The target is the Abortive infection protein-like C-terminal domain-containing protein from Bacilli.

Target sequence: MLYLLTDDKKIERIDDYGTVTPQIEKSFEFGNDQILKKILNQAVELYKSPDIQSRKYSVEKLWDAYERLKSYYDLSGGKKHNSINTIINQIAGENEEFLNLLNIEFKALTDYGNKFSIRHSERSQVEISDEQHYDYLFNRCLSLIALALHYLDN

Starting minibinder: MEYKAEIYSKGKYSEFKGLINIKINGNIVFATLDIYLVENGKEKYLLIAFLIKEKGKKPKVFFYEDDKDSDVDEYIDILTKFEDKVEEIFQ

This is the structural model for those sequences.
């Protein structure tokens, strides 16, 4: 339940703006990365707020989680494996068409996040002014993260 | 710019500690409060609260609690101190 501190210093329950399905939130229980879980939970809580600045910040926090996810398998020691490629192969298995879809999706989200999340204070950055675009980006990125979490090694 | 602070409060039944993190991004201040229950010198993490302040507007303070039996009014004092601390730094 979402609660607000009022101007007269009372706590009032307010309606959530967005919803995240219980199945997606259960995906956060997979994997061993407690920092990733904390970032994901913060992103979801920010997303549920009716405040537009909270919702904008939820996308930034979600991309922090996405960037951390992408490096889940980064190991020192000279291995030639790519963490993103490992994740994609674990999800897709032998399904070559799904592997191709995931390669496109990870690239698109990474490229867009680099343009969107780079230094919000710089005037040369592309700013998203449409609230529906924040909803789309949040749900698209969250769905990919939630999917990947089911396949990560423990 | 990031700022950190520590605050303490008492509710009707409980004592709390709060860890504040403040991030400034242009005209927007974004802060978090991690709330801990303090019992017998031990600290137990409870929840996180959020503060958003746009320049020239009143701050908005909110949190999420799923436990229906939780007495959320216990947090009034620590949330008020949270708001006051952020306002003290960024008016």
């Amino acid at each position: 339940m979402l609660y607000l501190l009022t101007d007269d210093k009372k706590i009032e329950r307010i309606d959530d703006y967005g919803t995240v399905t219980p199945q997606i939130e259960k995906s956060f229980e997979f994997g061993n990365d407690q920092i990733l879980k904390k970032i994901l939970n913060q992103a979801v809580e920010l997303y549920k707020s009716p405040d537009i600045q909270s919702r904008k910040y939820s996308v930034e926090k979600l991309w922090d989680a996405y960037e951390r996810l992408k490096s889940y398998y980064d190991l020192s020691g000279g291995k030639k494996h790519n963490s993103i490629n490992t994740i994609i192969n674990q999800i897709a298995g032998e399904n070559e068409e799904f592997l191709n879809l995931l390669n496109i999706e990870f690239k698109a989200l990474t490229d867009y996040g680099n343009k969107f999340s780079i230094r919000h204070s710089e005037r040369s950055q592309v700013e998203i002014s449409d609230e529906q675009h924040y909803d789309y980006l949040f749900n698209r990125c969250l769905s990919l993260i939630a999917l990947a979490l089911h396949y990560l090694d423990n | 710019m990031e700022y950190k602070a520590e605050i303490y409060s008492k509710g009707k039944y409980s004592e709390f500690k709060g860890l504040i993190n403040i991030k400034i991004n242009g005209n927007i201040v974004f802060a978090t409060l991690d709330i801990y229950l303090v019992e017998n010198g031990k600290e137990k993490y409870l929840l996180i609260a959020f503060l958003i302040k746009e320049k020239g507007k009143k701050p908005k303070v909110f949190f999420y609690e799923d436990d229906k039996d939780s007495d959320v009014d216990e947090y009034i004092d620590i949330l008020t101190k949270f708001e006051d601390k952020v306002e003290e730094i960024f008016q």

All structures and binding effects are computed estimates, presumably reasonable but not measured.

## Trial 1

If p.Ile52Leu, p.Phe62Gln and p.Phe63Met are made in the binder, it is predicted to bind worse than the starting design, which remains the reference. Leu52 loses target Ser54. Gln62 hydrogen-bonds to target Ser49 but gives up Leu4 and Ser54, while Met63 keeps its backbone bond to target Tyr3 but loses Ile11. The new polar bond apparently cannot repay the lost packing.

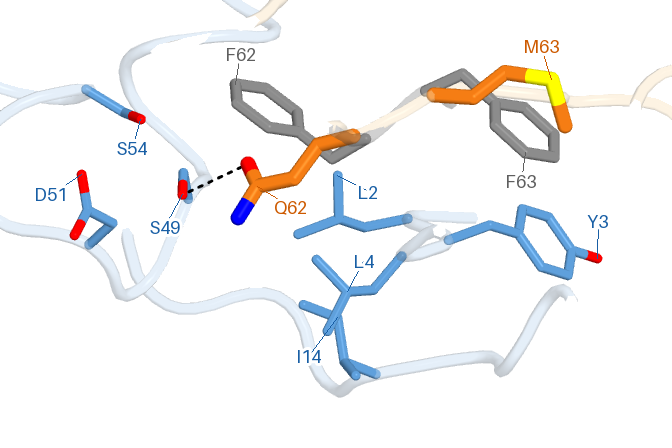
Binder p.Phe62Gln and p.Phe63Met (old side chains gray, new orange) beside target Tyr3, Leu4 and Ser49 (blue). Throughout, dashed lines are the polar contacts of just the one model drawn; the text goes by what most predictions agree on, which may be fewer bonds.

## Trial 2

Predicted binding verdict for p.Asp34Glu, p.Ile48Met, p.Phe62Leu and p.Glu65Ile in the binder: greatly worsened. No reliable complex emerges. Leucine may underfill the space Phe62 occupies among target Leu2, Leu4, Ser49 and Ser54, though the other substitutions could contribute.

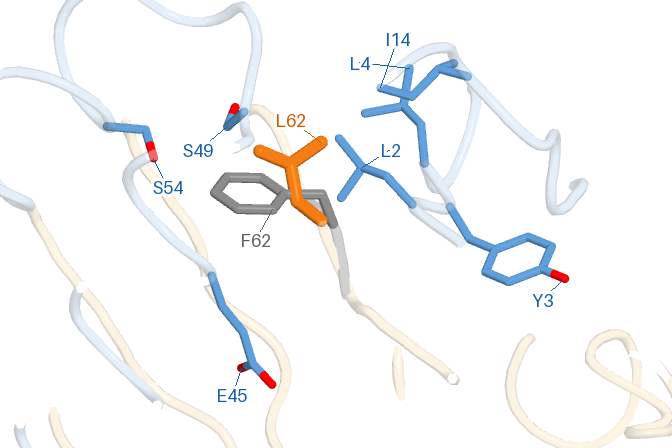
Binder p.Phe62Leu, overlaid on the reference pose, near target Leu2, Leu4 and Ser49.

## Trial 3

The variant with p.Asp73Glu and p.Ile76Leu is expected to bind about as tightly as the reference, and is not retained. On the binder helix, either acid at position 73 only grazes target Ile11. Leu76 keeps target Ile11 and adds Lys9 and Lys10, without evident benefit.

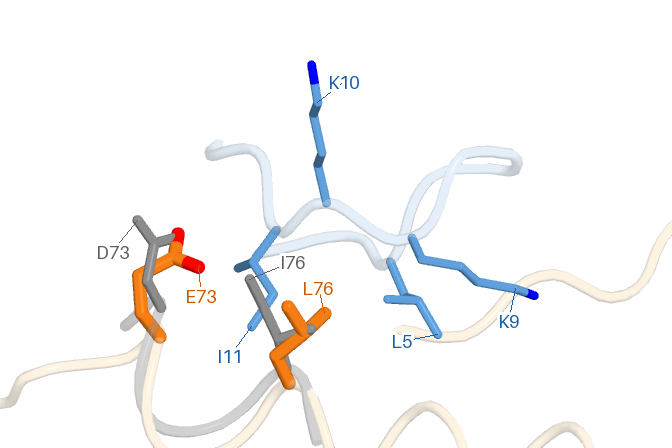
Binder p.Ile76Leu and p.Asp73Glu beside target Lys9, Lys10 and Ile11.

## Trial 4

Where p.Glu54Asp, p.Phe63Trp, p.Glu65Asn and p.Lys68Leu are made, the binder's predicted affinity falls. Its placement becomes uncertain. In the reference, binder Phe63 and Glu65 form backbone hydrogen bonds with target Tyr3 and Met1, respectively, and the bulkier tryptophan may disturb this strand pairing.

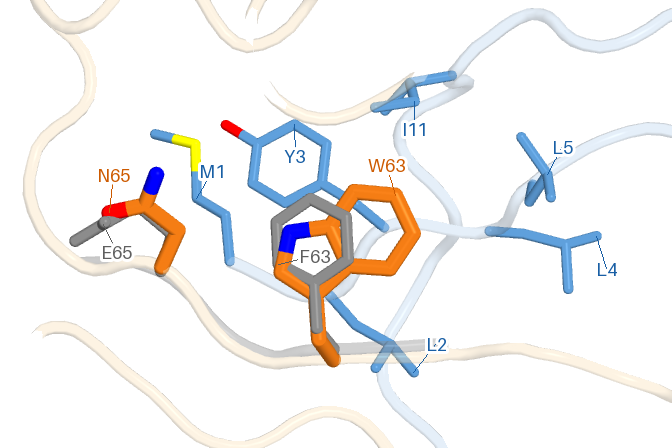
Binder p.Phe63Trp and p.Glu65Asn, overlaid on the reference pose, near target Met1 and Tyr3.

## Trial 5

Summary for p.Lys58His, p.Val61Lys and p.Phe62Gln: a large predicted setback. The new contacts cannot be assigned. Binder Lys58 originally forms a salt bridge with target Asp7, which mostly neutral histidine would struggle to keep. Polar replacements for binder Val61 and Phe62 probably also suit target Leu5 and Leu4 poorly.

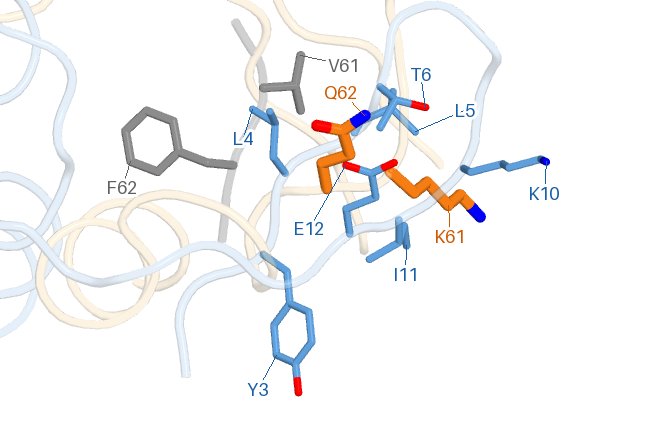
Binder p.Phe62Gln and p.Val61Lys, overlaid on the reference pose, near target Leu4 and Leu5.

## Trial 6

If p.Ile52Val, p.Leu79Val and p.Glu83Tyr are made, the binder is predicted to bind about equally well, so the reference stands. Val52 still meets target Gln53 and Ser54, while Val79 keeps target Leu5 but loses Ile11. Tyr83 trades a salt bridge with target Lys9 for packing against Lys9 and Leu5, so gains and losses may cancel.

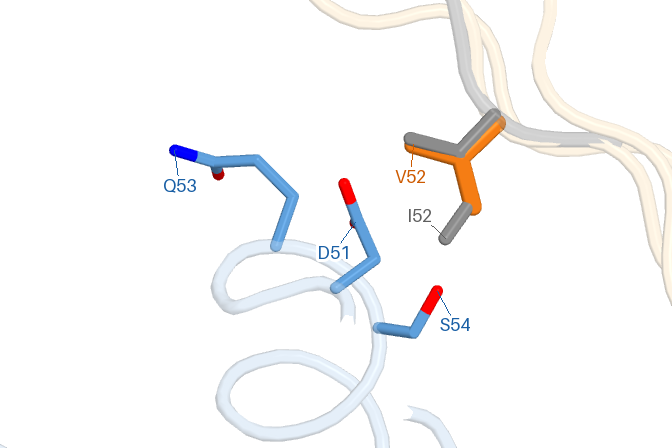
Binder p.Ile52Val beside target Asp51, Gln53 and Ser54.

## Trial 7

Predicted binding verdict for p.Asp73Phe and p.Leu79Glu: much worsened. The binder has no dependable placement. Its Leu79 normally rests against target Leu5 and Ile11, where burying a carboxylate would probably be costly, although Phe73 may share the blame.

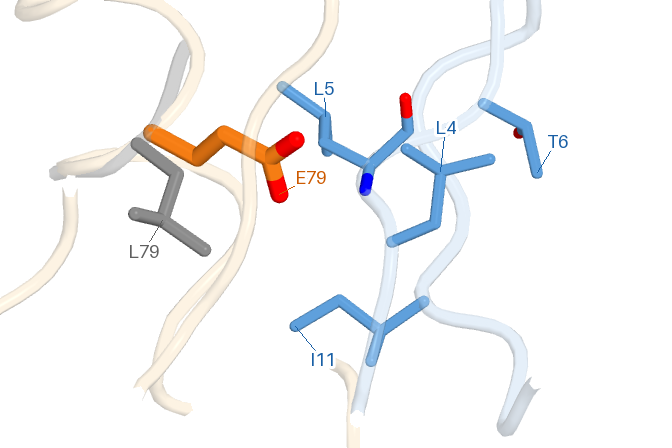
Binder p.Leu79Glu, overlaid on the reference pose, near target Leu5 and Ile11.

## Trial 8

The variant with p.Phe30Tyr, p.Phe50Tyr and p.Asp66Pro is expected to bind more tightly, and becomes the reference. Binder Tyr50 preserves ring packing against target Glu45 and Leu46 and adds a hydrogen bond to Glu45, a plausible but unisolated source of the gain. Binder Tyr30 keeps target Tyr57 but loses Leu46, and position 66 still only brushes target Met1.

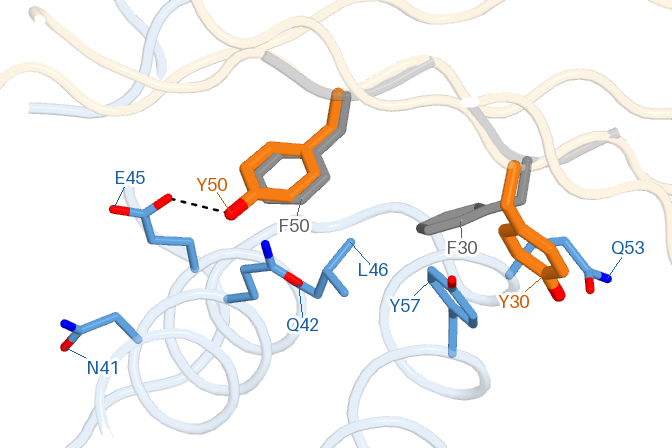
Binder p.Phe50Tyr and p.Phe30Tyr beside target Glu45, Leu46 and Tyr57.

## Trial 9

Where p.Phe62Val, p.Phe63Met and p.Ile76Tyr are made, computed affinity drops sharply. The bound arrangement is unresolved. The binder loses the rings covering target Leu4 and Tyr3, and its larger Tyr76 may crowd target Ile11.

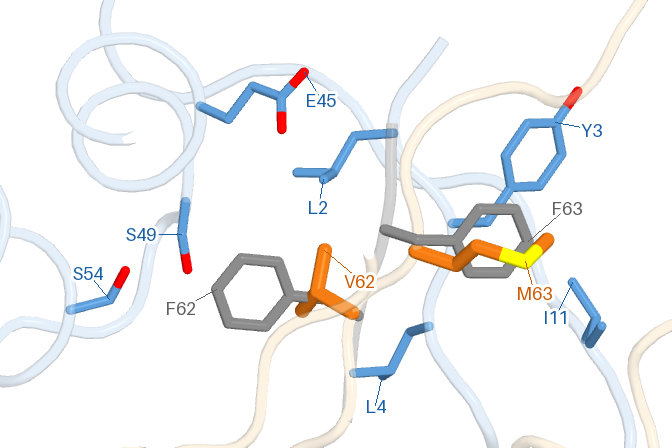
Binder p.Phe62Val and p.Phe63Met, overlaid on the reference pose, near target Tyr3 and Leu4.

## Trial 10

Summary for p.Phe63Asn and p.Tyr64Thr: a major predicted setback, with no trustworthy complex. In the reference, binder Phe63 lies against target Tyr3 and Ile11, and binder Tyr64 against target Met1, Glu45 and Lys48. Short polar side chains probably cannot cover these surfaces.

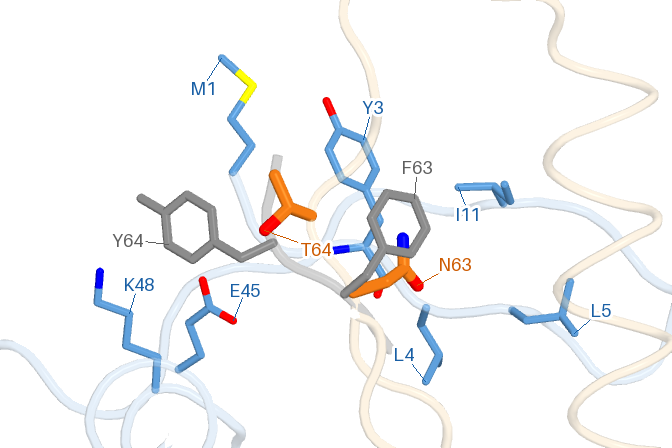
Binder p.Tyr64Thr and p.Phe63Asn, overlaid on the reference pose, near target Tyr3 and Lys48.

## Trial 11

If p.Tyr30Pro, p.Glu54Gln, p.Phe62Met and p.Phe63Lys are made, the binder is predicted to bind far worse. It cannot be positioned reliably. Its aromatic rings facing target Tyr57, Leu4 and Tyr3 all disappear, and proline, lacking a backbone amide hydrogen, may also disrupt its third strand.

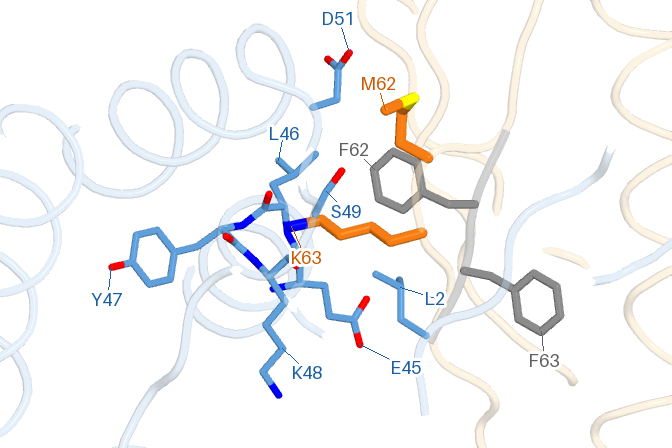
Binder p.Phe62Met and p.Phe63Lys, overlaid on the reference pose, near target Leu2 and Ser49.

## Trial 12

Predicted binding verdict for p.Asn25Lys, p.Tyr50His, p.Lys60His and p.Phe63His: severely worsened. Without a credible complex, the cause is uncertain. Candidates include loss of binder Lys60's salt bridge to target Asp51 and a more polar ring against target Tyr3 and Ile11.

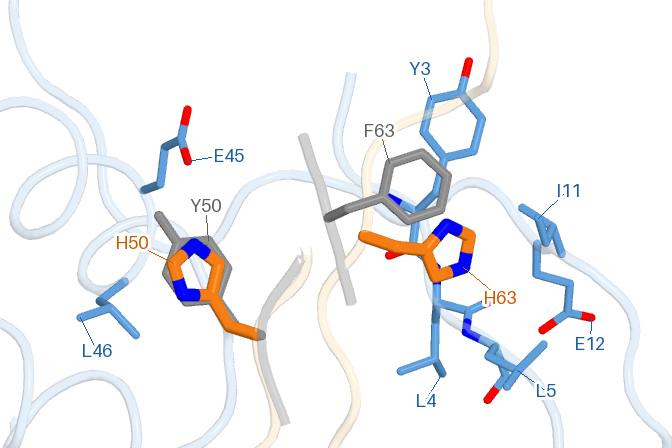
Binder p.Tyr50His and p.Phe63His, overlaid on the reference pose, near target Tyr3 and Glu45.

## Trial 13

The variant with p.Tyr30Phe, p.Thr32Leu, p.Ile48Ser and p.Tyr50His is expected to bind more tightly, and becomes the reference. Binder His50, with two ring nitrogens, hydrogen-bonds to target Ser54 as well as Glu45, suggesting that the previous setback involved its accompanying substitutions. Restored Phe30 regains target Leu46. Binder Leu32 meets target Gln42 as the smaller Ser48 withdraws, and binder Asp34 gains a hydrogen bond to that glutamine. No single substitution can be credited.

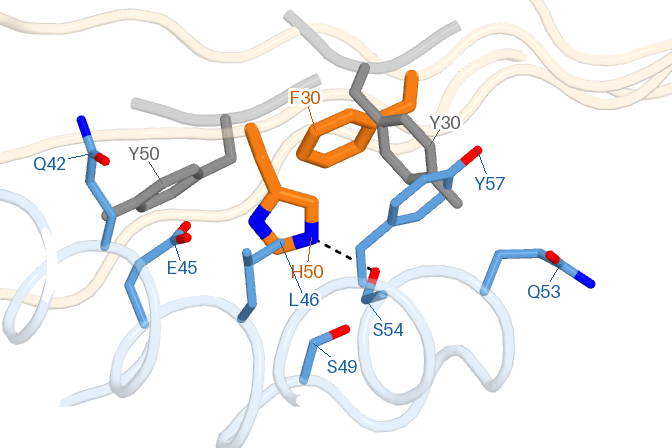
Binder p.Tyr50His and p.Tyr30Phe beside target Glu45, Leu46, Ser54 and Tyr57.

## Trial 14

Where p.Phe30Pro, p.Ser48Lys and p.Glu65Ser are made, modelled affinity falls steeply. The binder shifts: neither Pro30 nor Lys48 holds a steady contact, and its Asp34 loses target Lys38 and Gln42. Binder Ser65 keeps the backbone bond to target Met1, so the damage more likely comes from removing the ring against target Leu46 and Tyr57, distorting the strand, or adding the lysine.

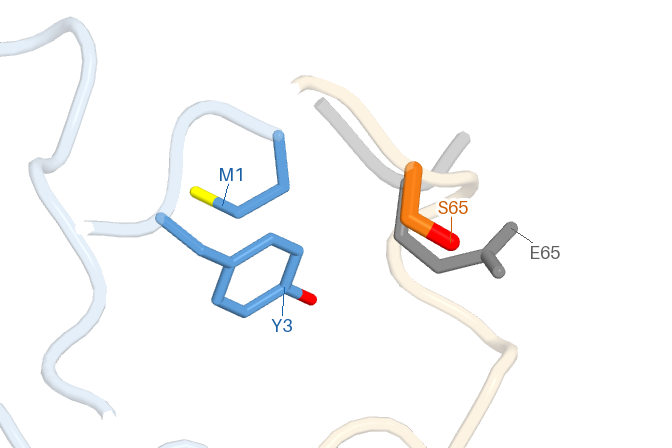
Binder p.Glu65Ser near target Met1 and Tyr3, with the old binder overlaid on the new pose.

## Trial 15

Summary for p.Asn25Glu and p.Phe82Met: a predicted improvement, and both are carried forward. On the binder's second strand, Asn25 scarcely reaches the target, whereas Glu25 forms a salt bridge with target Lys56 and a hydrogen bond with Tyr57. These presumably outweigh repulsion from nearby target Glu60. Binder position 82 has no lasting contact before or after, so contacts cannot explain any contribution it makes.

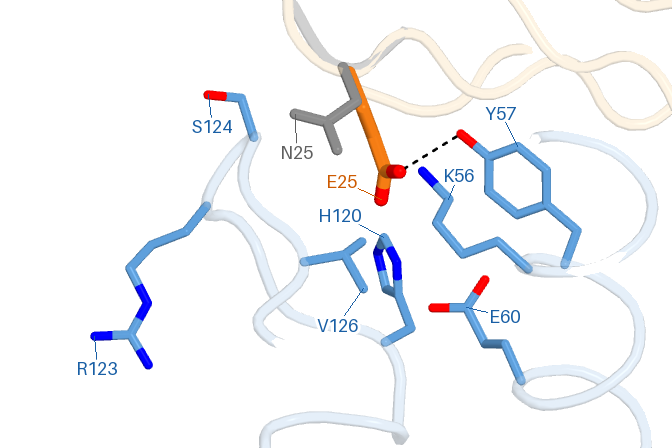
Binder p.Asn25Glu beside target Lys56, Tyr57 and Glu60.

## Trial 16

If p.Asp34Ala, p.Tyr45Asp, p.Ile52Met and p.Leu79Arg are made, predicted binding is far worse. No convincing complex results. The binder loses Asp34, which bonds to target Lys38 and Gln42, and Tyr45, which leans on that lysine. Flexible methionine may also fit less well than isoleucine beside target Gln53 and Ser54.

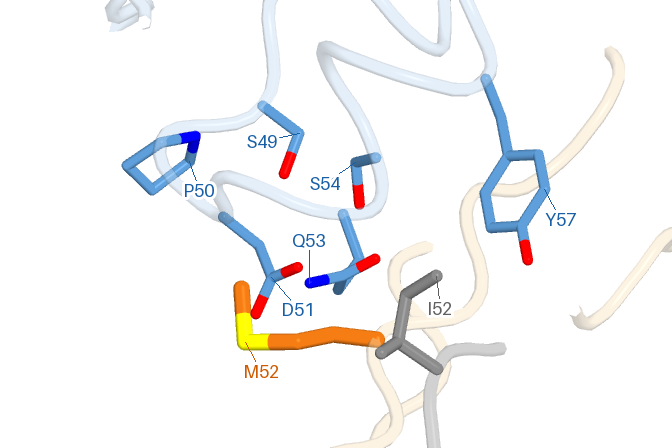
Binder p.Ile52Met, overlaid on the reference pose, near target Gln53 and Ser54.

## Trial 17

Predicted binding verdict for p.Asp34Lys, p.Ile76Asp and p.Thr80Phe: greatly worsened. The geometry is uncertain, but binder Lys34 would replace attraction to target Lys38 with repulsion, and binder Asp76 would put a charge against nonpolar target Ile11.

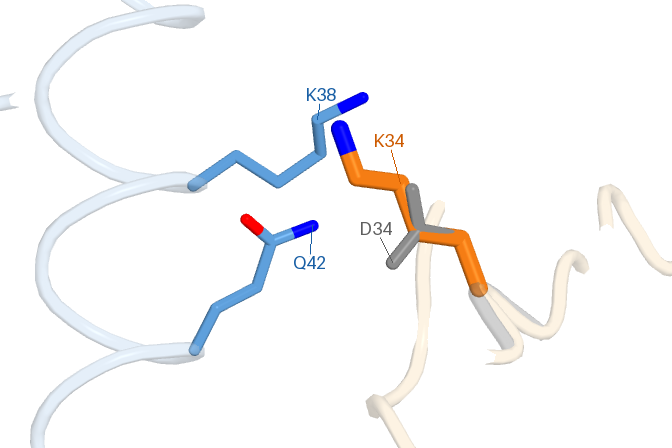
Binder p.Asp34Lys, overlaid on the reference pose, near target Lys38 and Gln42.

## Final design and target preferences

The best design comes from trial 15 and is predicted to bind far better than the start, with a confidently modelled interface. It carries p.Asn25Glu, p.Thr32Leu, p.Ile48Ser, p.Phe50His, p.Asp66Pro and p.Phe82Met.

Final sequence: MEYKAEIYSKGKYSEFKGLINIKIEGNIVFALLDIYLVENGKEKYLLSAHLIKEKGKKPKVFFYEPDKDSDVDEYIDILTKMEDKVEEIFQ

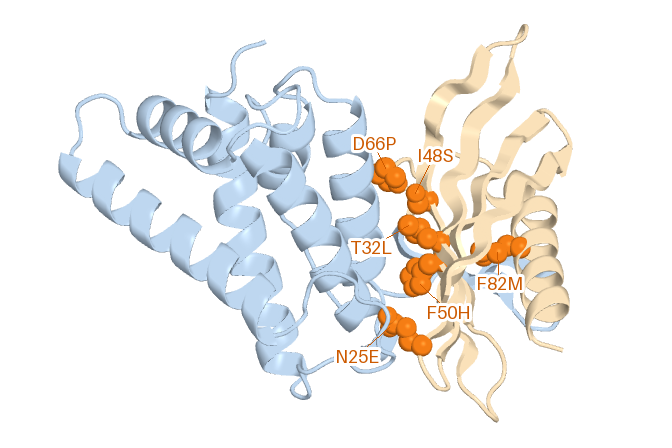
The final complex, with the target pale blue, the binder pale orange and side chains differing from the start as orange spheres.

The predictions favor a binder strand, residues 61 to 65, whose backbone pairs with target Met1, Tyr3 and Leu5 and which carries aromatic Phe62, Phe63 and Tyr64. Nonpolar side chains suit binder position 76 against target Ile11, 30 against Leu46 and Tyr57, 32 against Gln42, and 52 against Gln53 and Ser54.

Around this packing, they favor matched polar partners: binder His50 for target Glu45 and Ser54, acids at 25 and 34 for target Lys56 and Lys38, and lysines at 58 and 60 for target Asp7 and Asp51.

They disfavor replacing binder Phe62 or Phe63, proline at 30, charges at 76 or 79, and removing the acid at 34. Because every trial combines substitutions, these preferences remain inferences.